The starting design was a 63-residue minibinder of three helices, set against a KfrA N-terminal DNA-binding domain-containing protein from Terasakiispira papahanaumokuakeensis. All structures and binding outcomes described here were computed predictions, not measurements.

Target sequence: MRAWNRWLEEHRGQDSHERAAEVSTLPKTLVGQVQRIALLSQPGASSAQANQARTLMTSVSDQMPPTLRGWLTMQLEWHATLEHLQARHANTLDQIQDLERQRDQLEEKLQALTDIERSINLRKQEVRQ

Starting binder sequence: VLFFSKYVKEFLKNSPGGRRFLRPYERYQKEMQRLVNQPNPDIGELRKVYDRYLKAMLRVADE

Predicted structure:
């Protein structure tokens, strides 16, 4: 666990390009596949990279020590939580936009009714004269 | 939103040396749940929760 924790800390600041480049250099051994999962599941990984990590995790999960499996599962859980919160935020924005459209439509109808009322009152003034 | 919490705890309980990581993980889970339960959570705080957990794990690993 200590060697893995240190390795992860040393790789914490990678951008998406650096992460993809390093992943491409890893061997297809079990250790290489675990390193691949670890890089692809770090905070800052793209949704596509996190999905790659999830797929790879499914294929090698049974072969890794339980504490390492738990750690990498936690990193994927973190990404799932991020995705959940982003989706909730997007849904809230959609609801706000819908309410704004409804408000604009009602204001437009109120203006139209105000204009009709004004026209009727002007016509009434003309008749009385 | 703690989708895999049960499985992570099982992994830590059932491995040699894994049990000492349970308390940091439980703290992490409580902090994550608190953020998710907020009506408008700050996504930037999500990264800070992860960073605190990583520090706690490194500290336990050094003991």

The binder lay mainly along the target helix running from Pro66 to Arg88. Its first helix covered target Pro66 to Thr73, and its second met target Met74, Glu77 and Trp78. Its third stretched from target Leu85, past Trp78 and Trp71, to Arg2. Each trial altered the current lead, meaning the best design so far.

Trial 1, with Pro41→Lys and Tyr53→Phe, gave a large loss in predicted affinity. Binder Pro41, in a loop, had rested against target Leu85 and Arg88, and Tyr53, in the binder's third helix, against target Met74. The variant could not be placed reliably. Proline restrains a loop, and lysine might be repelled by target Arg88, but the two changes were not tested separately.

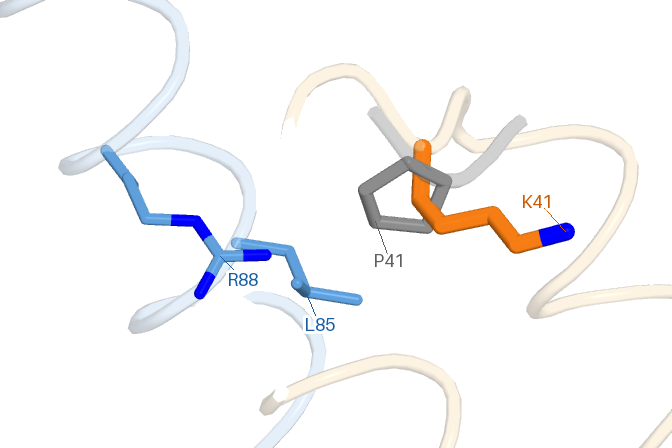
Pro41→Lys beside target Leu85 and Arg88, with the old side chain gray, the new one orange and target residues blue. In every panel, a dashed line is a polar contact in that particular model; the text counts only contacts that most of the models share.

In trial 2, Arg47→Gln and Tyr50→Phe conferred much weaker predicted binding than the current lead had. In the binder's third helix, Arg47 had touched target Pro43 and Trp78, near the like charge of target Arg12. Binder Tyr50 had contacted target Pro43, Met74 and Trp78 and hydrogen-bonded to Gln75. No dependable complex emerged. Removing the hydroxyl without giving target Gln75 another partner may have outweighed any relief from repulsion.

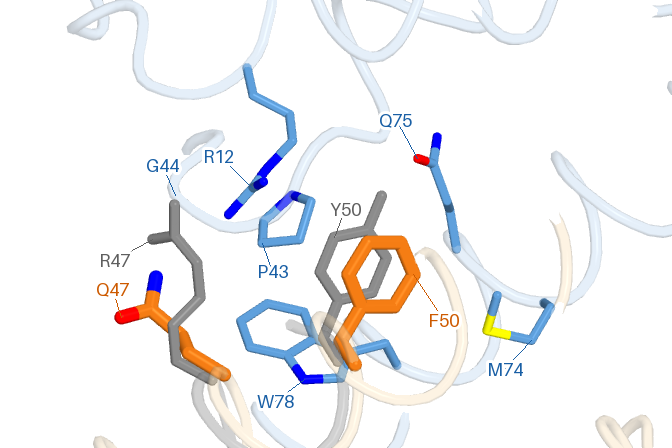
Tyr50→Phe and Arg47→Gln with target Arg12, Pro43, Met74, Gln75 and Trp78.

As a result of Leu12→Val, Arg47→Gln and Ala61→Lys in trial 3, predicted affinity fell. The shorter valine in the first helix lost target Thr67, and binder Gln47 only grazed target Pro43 and Trp78. Binder Lys61 gave up alanine's backbone hydrogen bond to target Arg2, perhaps through charge repulsion. All three sites loosened, so none could be singled out.

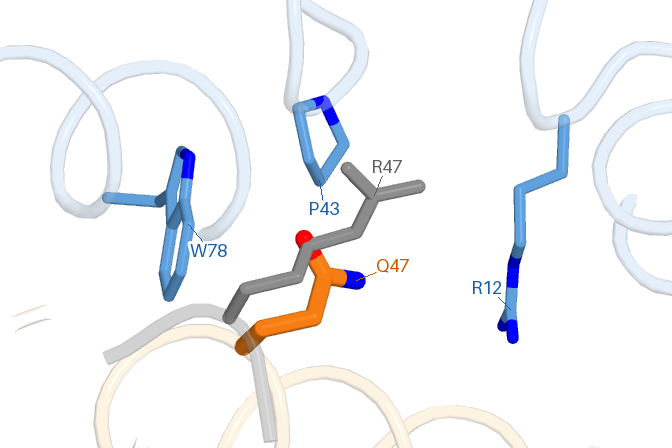
Arg47→Gln with target Arg12, Pro43 and Trp78.

The trial 4 binder, bearing Ile43→Lys and Tyr53→Trp in its third helix, was predicted to stick less well than the current lead. The tryptophan reached beyond target Met74 to Trp71 and Gln75, while the lysine lost a faint contact with target Leu82. Although some contacts formed elsewhere, binder Leu46 came away from target Trp78 and Leu82. Extra packing in one place had apparently cost more useful packing in another.

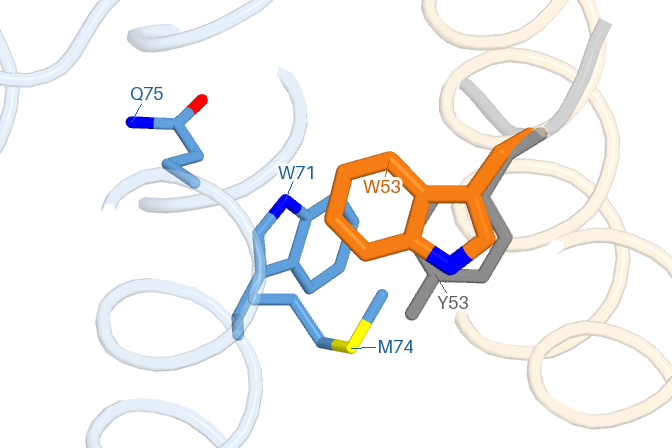
Tyr53→Trp with target Trp71, Met74 and Gln75.

Trial 5 examined Tyr28→Ala with Ile43→Gln, and the result was a large loss in computed binding. Binder Tyr28, in the second helix, had covered target Met74 and Trp78, whereas binder Ile43 had merely brushed target Leu82 and Gln86. The variant's position was uncertain. Stripping a ring from that hydrophobic patch seemed the likelier cause.

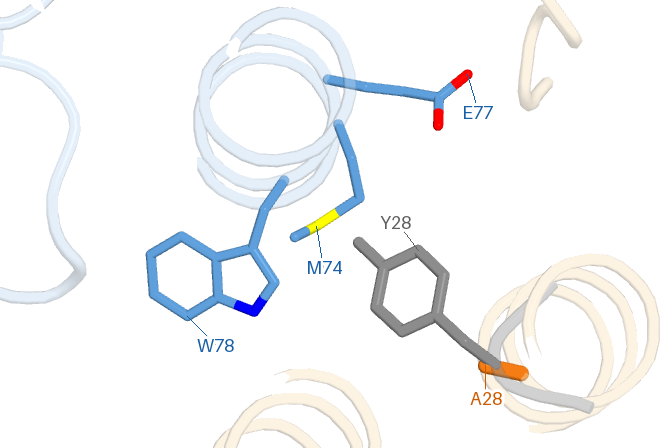
Tyr28→Ala, laid onto the earlier design's pose, with target Met74, Glu77 and Trp78.

Trial 6, with Val8→Arg, Pro39→Tyr and Arg47→Gln, showed a steep drop in predicted affinity. Val8, in the binder's first helix, had fitted against target Gly70 and Thr73, while the loop proline had only skimmed target Arg88. No clear binding arrangement was found. A long, charged arginine plausibly suited the valine's close fit poorly, though disturbed packing between binder position 47 and target Trp78 could also have mattered.

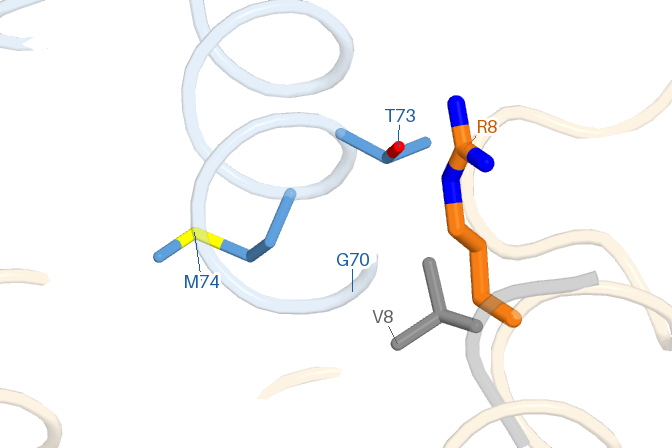
Val8→Arg, overlaid on the earlier design's pose, with target Gly70, Thr73 and Met74.

Judged against the current lead, Val1→Phe, Tyr25→Phe and Tyr28→Phe in trial 7 greatly diminished modelled binding. The binder's terminal Val1 had touched target His84. Both second-helix tyrosines had lain on target Met74, and binder Tyr25 had hydrogen-bonded to target Glu77. Phenylalanine keeps the ring but cannot make that bond, a possible explanation left unconfirmed without a trustworthy structure.

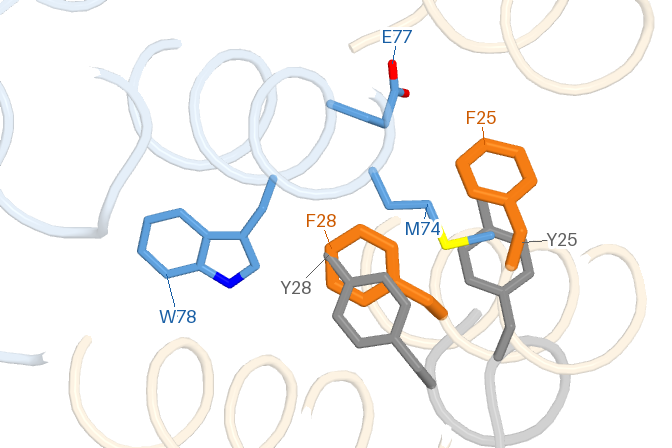
Tyr28→Phe and Tyr25→Phe with target Met74, Glu77 and Trp78.

With Phe4→Leu and Ser15→Glu in trial 8, predicted affinity declined. Both changes lay in binder loops. The leucine still met target Thr73 and Glu77, but the backbone hydrogen bond to Glu77 disappeared, and the glutamate scarcely reached target Pro66, where serine had packed. New third-helix contacts with target Trp71 and Glu9 apparently did not compensate.

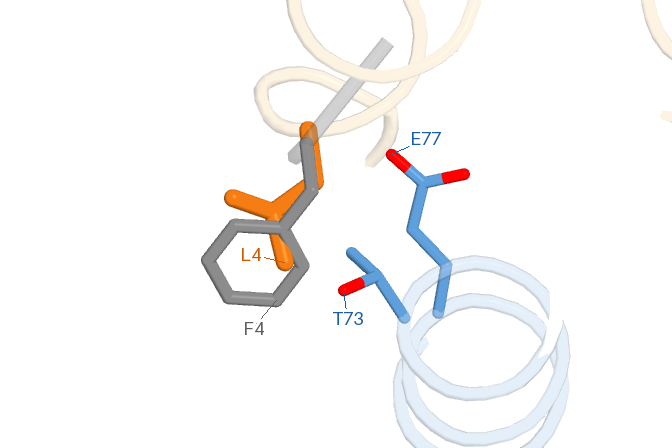
Phe4→Leu with target Thr73 and Glu77.

Bearing Gln29→Glu, Leu46→Asn and Leu58→Ile, the trial 9 binder was expected to hold far less well than the current lead. Binder Gln29 had made no steady contact, and binder Leu58 had touched target Asn5. Leu46, in the binder's third helix, had nestled among target Trp78, Thr81, Leu82 and Leu85. The variant found no convincing placement, and a polar amide in that largely hydrophobic site was the main suspect.

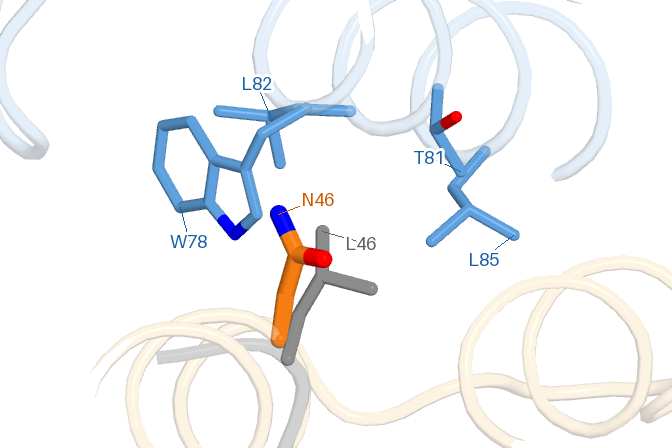
Leu46→Asn with target Trp78, Thr81, Leu82 and Leu85.

Trial 10 tested Phe4→Leu, Phe11→Ala and Leu46→Ile, and predicted binding came out far below the current lead's. The complex was too uncertain to inspect. Alanine removed a first-helix ring that had covered target Pro66, Arg69 and Gly70, leucine replaced another beside target Thr73, and isoleucine shifted a side-chain branch beside target Trp78. These altered shapes may have loosened several patches at once.

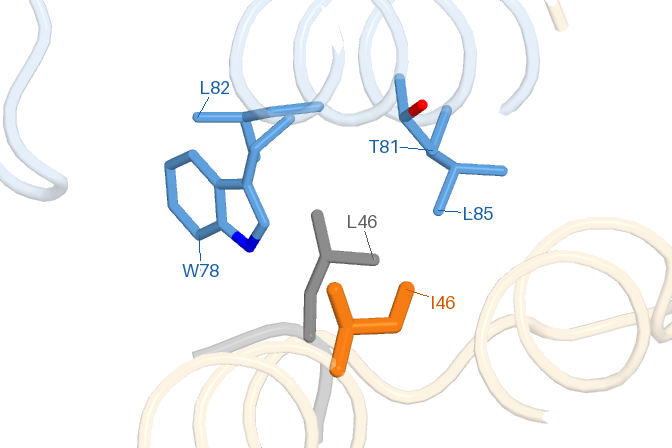
Leu46→Ile, laid onto the earlier design's pose, with target Trp78, Thr81, Leu82 and Leu85.

Trial 11, with Phe4→Tyr and Tyr50→Met, gave a large loss in computed affinity. The first change added a hydroxyl to the ring beside target Thr73 and Glu77. The second removed both the ring lying against target Pro43, Met74 and Trp78 and the hydroxyl bonded to target Gln75. Flexible methionine may have filled that site poorly, but no reliable structure showed it.

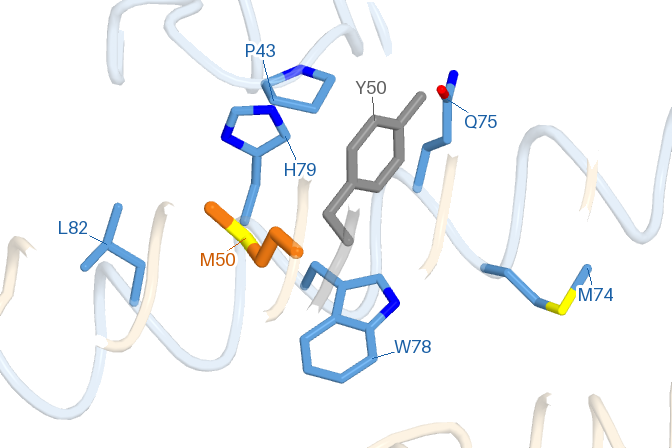
Tyr50→Met with target Pro43, Met74, Gln75 and Trp78.

In trial 12, Gln38→Glu and Leu46→Asn conferred much poorer predicted binding than the current lead had. The binder adopted no well-defined position. Its loop residue Gln38 had bonded to target Arg88 through the backbone, which glutamate could in principle also do. Suspicion therefore fell again on replacing the leucine beside target Trp78 and Leu82 with a polar residue.

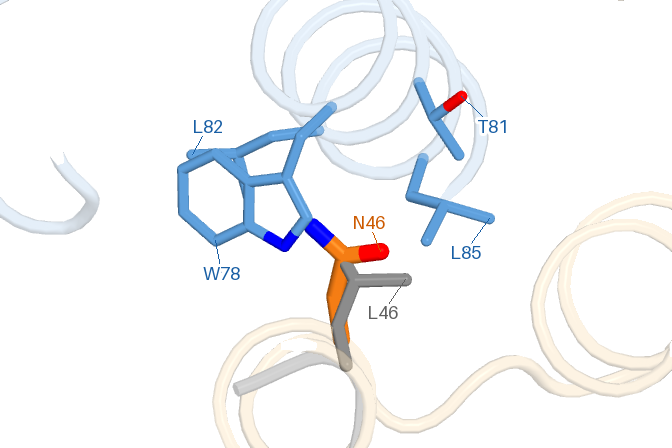
Leu46→Asn among target Trp78, Thr81, Leu82 and Leu85.

As a result of Leu46→Val, Arg47→Asp and Asp62→Asn in trial 13, predicted affinity dropped sharply. These third-helix changes shortened the side chain facing target Leu82 and Leu85, removed arginine's long reach over target Pro43 and Trp78, and neutralized the salt-bridge partner of target Arg2. No credible complex resulted. Any attraction between the new aspartate and target Arg12 was evidently insufficient.

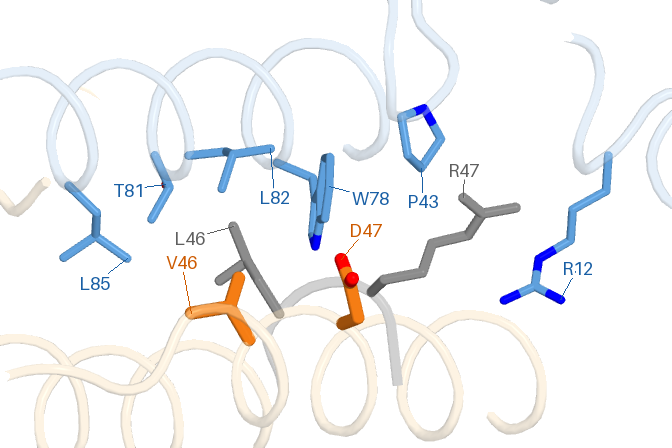
Leu46→Val and Arg47→Asp with target Arg12, Pro43, Trp78, Leu82 and Leu85.

The trial 14 binder, bearing Asn14→Lys and Gly17→Gln, was predicted to stick better than the current lead. Neither original residue, near the turn between the first two helices, had made steady contact. The lysine now leaned on target Pro66, despite the nearby positive charge of target Arg69, and the glutamine brushed target Thr67. That threonine also gained hydrogen bonds from binder Ser15 and the backbone of binder Gly18, plus packing from binder Phe21. The whole turn seemed better seated, and both changes were carried forward into the new lead.

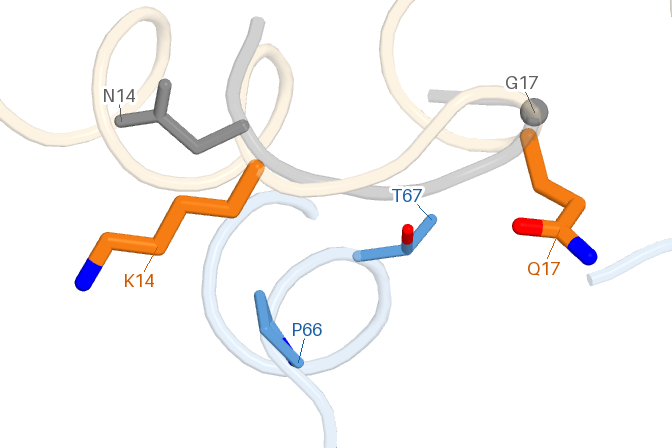
Asn14→Lys and Gly17→Gln with target Pro66 and Thr67.

Trial 15 examined Val8→Ala, Met32→Ile and Tyr50→Leu, and the result was a large predicted loss relative to the new lead. There, the valine had touched target Thr73 and Met74, the second-helix methionine had met target Trp78 and Thr81, and the tyrosine had still bonded to target Gln75. The variant could not be positioned with confidence, perhaps because packing on all three helices was altered together.

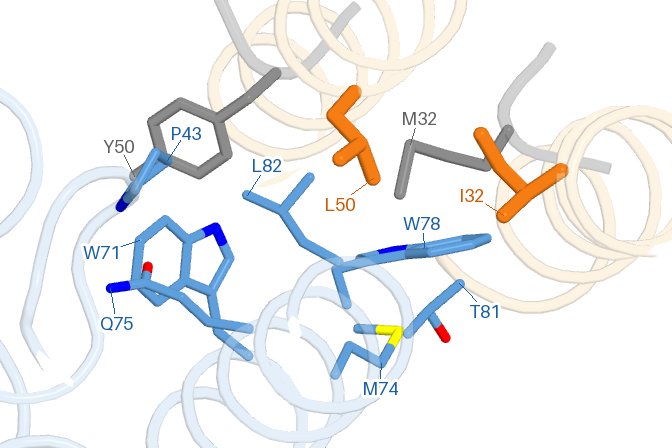
Tyr50→Leu and Met32→Ile with target Pro43, Met74, Gln75, Trp78 and Thr81.

Trial 16, with Val1→His and Asn37→Asp, showed essentially no change in predicted affinity. The histidine lost valine's glancing contact with target His84, and binder position 37, in the second helix, made no steady contact before or after. A hydrogen bond from binder Gln29 to target Glu77 vanished without evident cost. These peripheral positions appeared tolerant, but the changes were not kept.

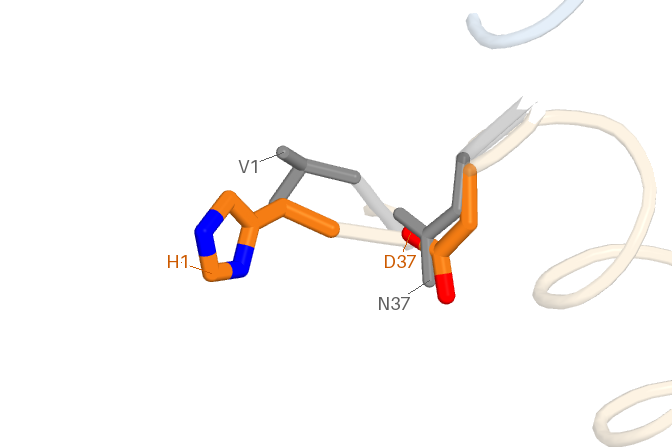
Val1→His and Asn37→Asp, with no target residue close enough to be drawn.

Judged against the current lead, Phe4→Ile, Gln38→Arg and Leu58→Gln in trial 17 diminished modelled binding. The isoleucine kept target Glu77 but lost Thr73 and Ala80, while the arginine preserved the backbone bond to target Arg88. The third-helix glutamine only grazed target Asn5, Arg6 and Glu9, where leucine had packed against Asn5. Thinner packing near both ends of the binder was a plausible cause.

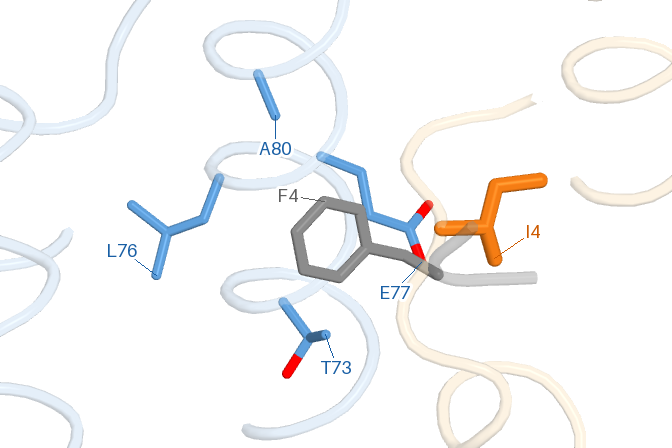
Phe4→Ile with target Thr73, Leu76, Glu77 and Ala80.

With Gln17→Gly and Tyr50→Phe in trial 18, much predicted affinity was lost. The return to glycine removed a light touch on target Thr67, and binder Lys14 left target Pro66. The phenylalanine still sat against target Pro43, Met74, Gln75 and Trp78, but without the hydrogen bond to Gln75. The loosened turn, the unreplaced bond or both could have been responsible.

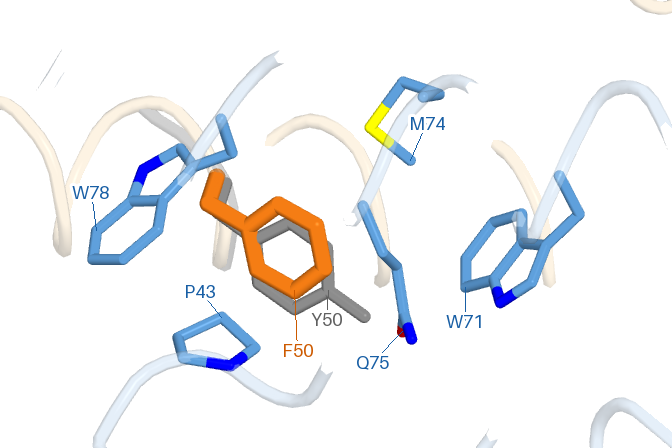
Tyr50→Phe with target Pro43, Trp71, Met74, Gln75 and Trp78.

The trial 19 binder, bearing Tyr50→Phe, Leu54→Asn and Ala61→Val in its third helix, was predicted to stick far better than the current lead. Phenylalanine again kept the ring's packing and lost the bond to target Gln75. This time binder Asn54 hydrogen-bonded to target Gln75 and Trp71, replacing leucine's packing on target Arg12 and Trp71. Binder Val61 settled among target Trp4, Thr67, Leu68 and Trp71, whereas alanine had met only target Arg2. Binder Met57 also gained target Thr67 and Met74, although binder Val8, Leu12 and Ser15 lost contacts. The asparagine plausibly took over the hydroxyl's role while the valine added hydrophobic packing, but no change was tested alone. All three were kept.

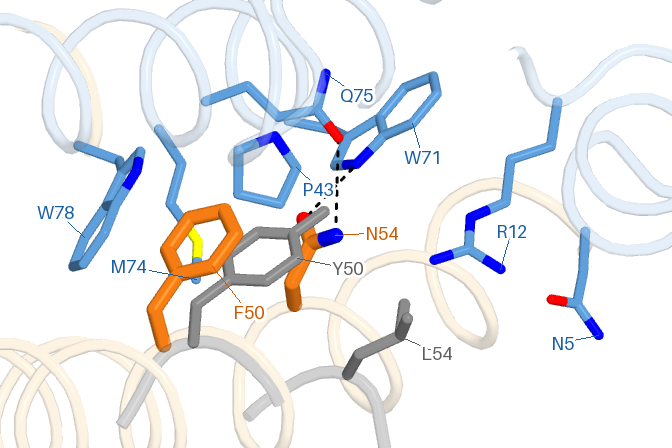
Tyr50→Phe and Leu54→Asn with target Arg12, Pro43, Trp71, Met74, Gln75 and Trp78.

The trial 19 design was the best overall. It carried Asn14→Lys, Gly17→Gln, Tyr50→Phe, Leu54→Asn and Ala61→Val, had a confidently modelled interface, and was predicted to bind far better than the start.

Final binder sequence: VLFFSKYVKEFLKKSPQGRRFLRPYERYQKEMQRLVNQPNPDIGELRKVFDRYNKAMLRVVDE

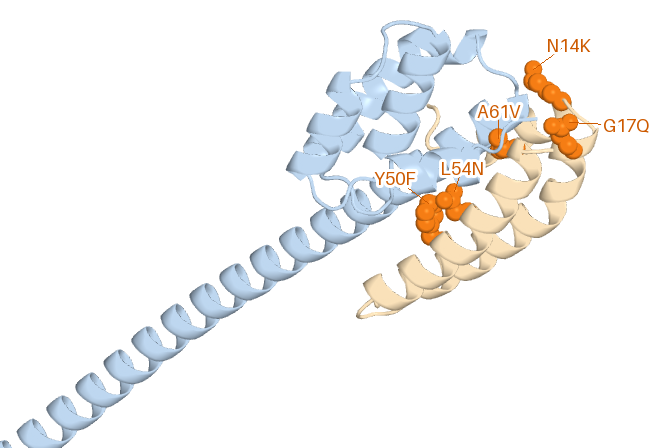
The whole final complex, with the target pale blue, the binder pale orange and side chains that differ from the start as orange spheres.

Because changes always came in groups, the lessons for single positions remained inferences. The predictions favored hydrophobic cover over target Trp71, Met74 and Trp78, supplied by aromatic rings at binder positions 25, 28 and 50, leucine at 46 and methionines at 32 and 57. Binder Leu58 and Val61 extended that cover to target Trp4. They also favored partners for the polar groups alongside: binder Tyr25 for target Glu77, the backbone of binder residues 36 and 38 for target Arg88, and binder Tyr50 or Asn54 for target Gln75. At the turn, binder Lys14 and Gln17 together suited target Pro66 and Thr67.

The predictions disfavored designs that replaced binder Phe4, Leu46 or Arg47, cut the rings at binder positions 11 or 28 down to alanine, put a positive charge at 8, 41 or 61, or placed a nonaromatic residue at 50. Phenylalanine at binder position 50 was favored only in the design where another side chain supplied the hydrogen bond to target Gln75.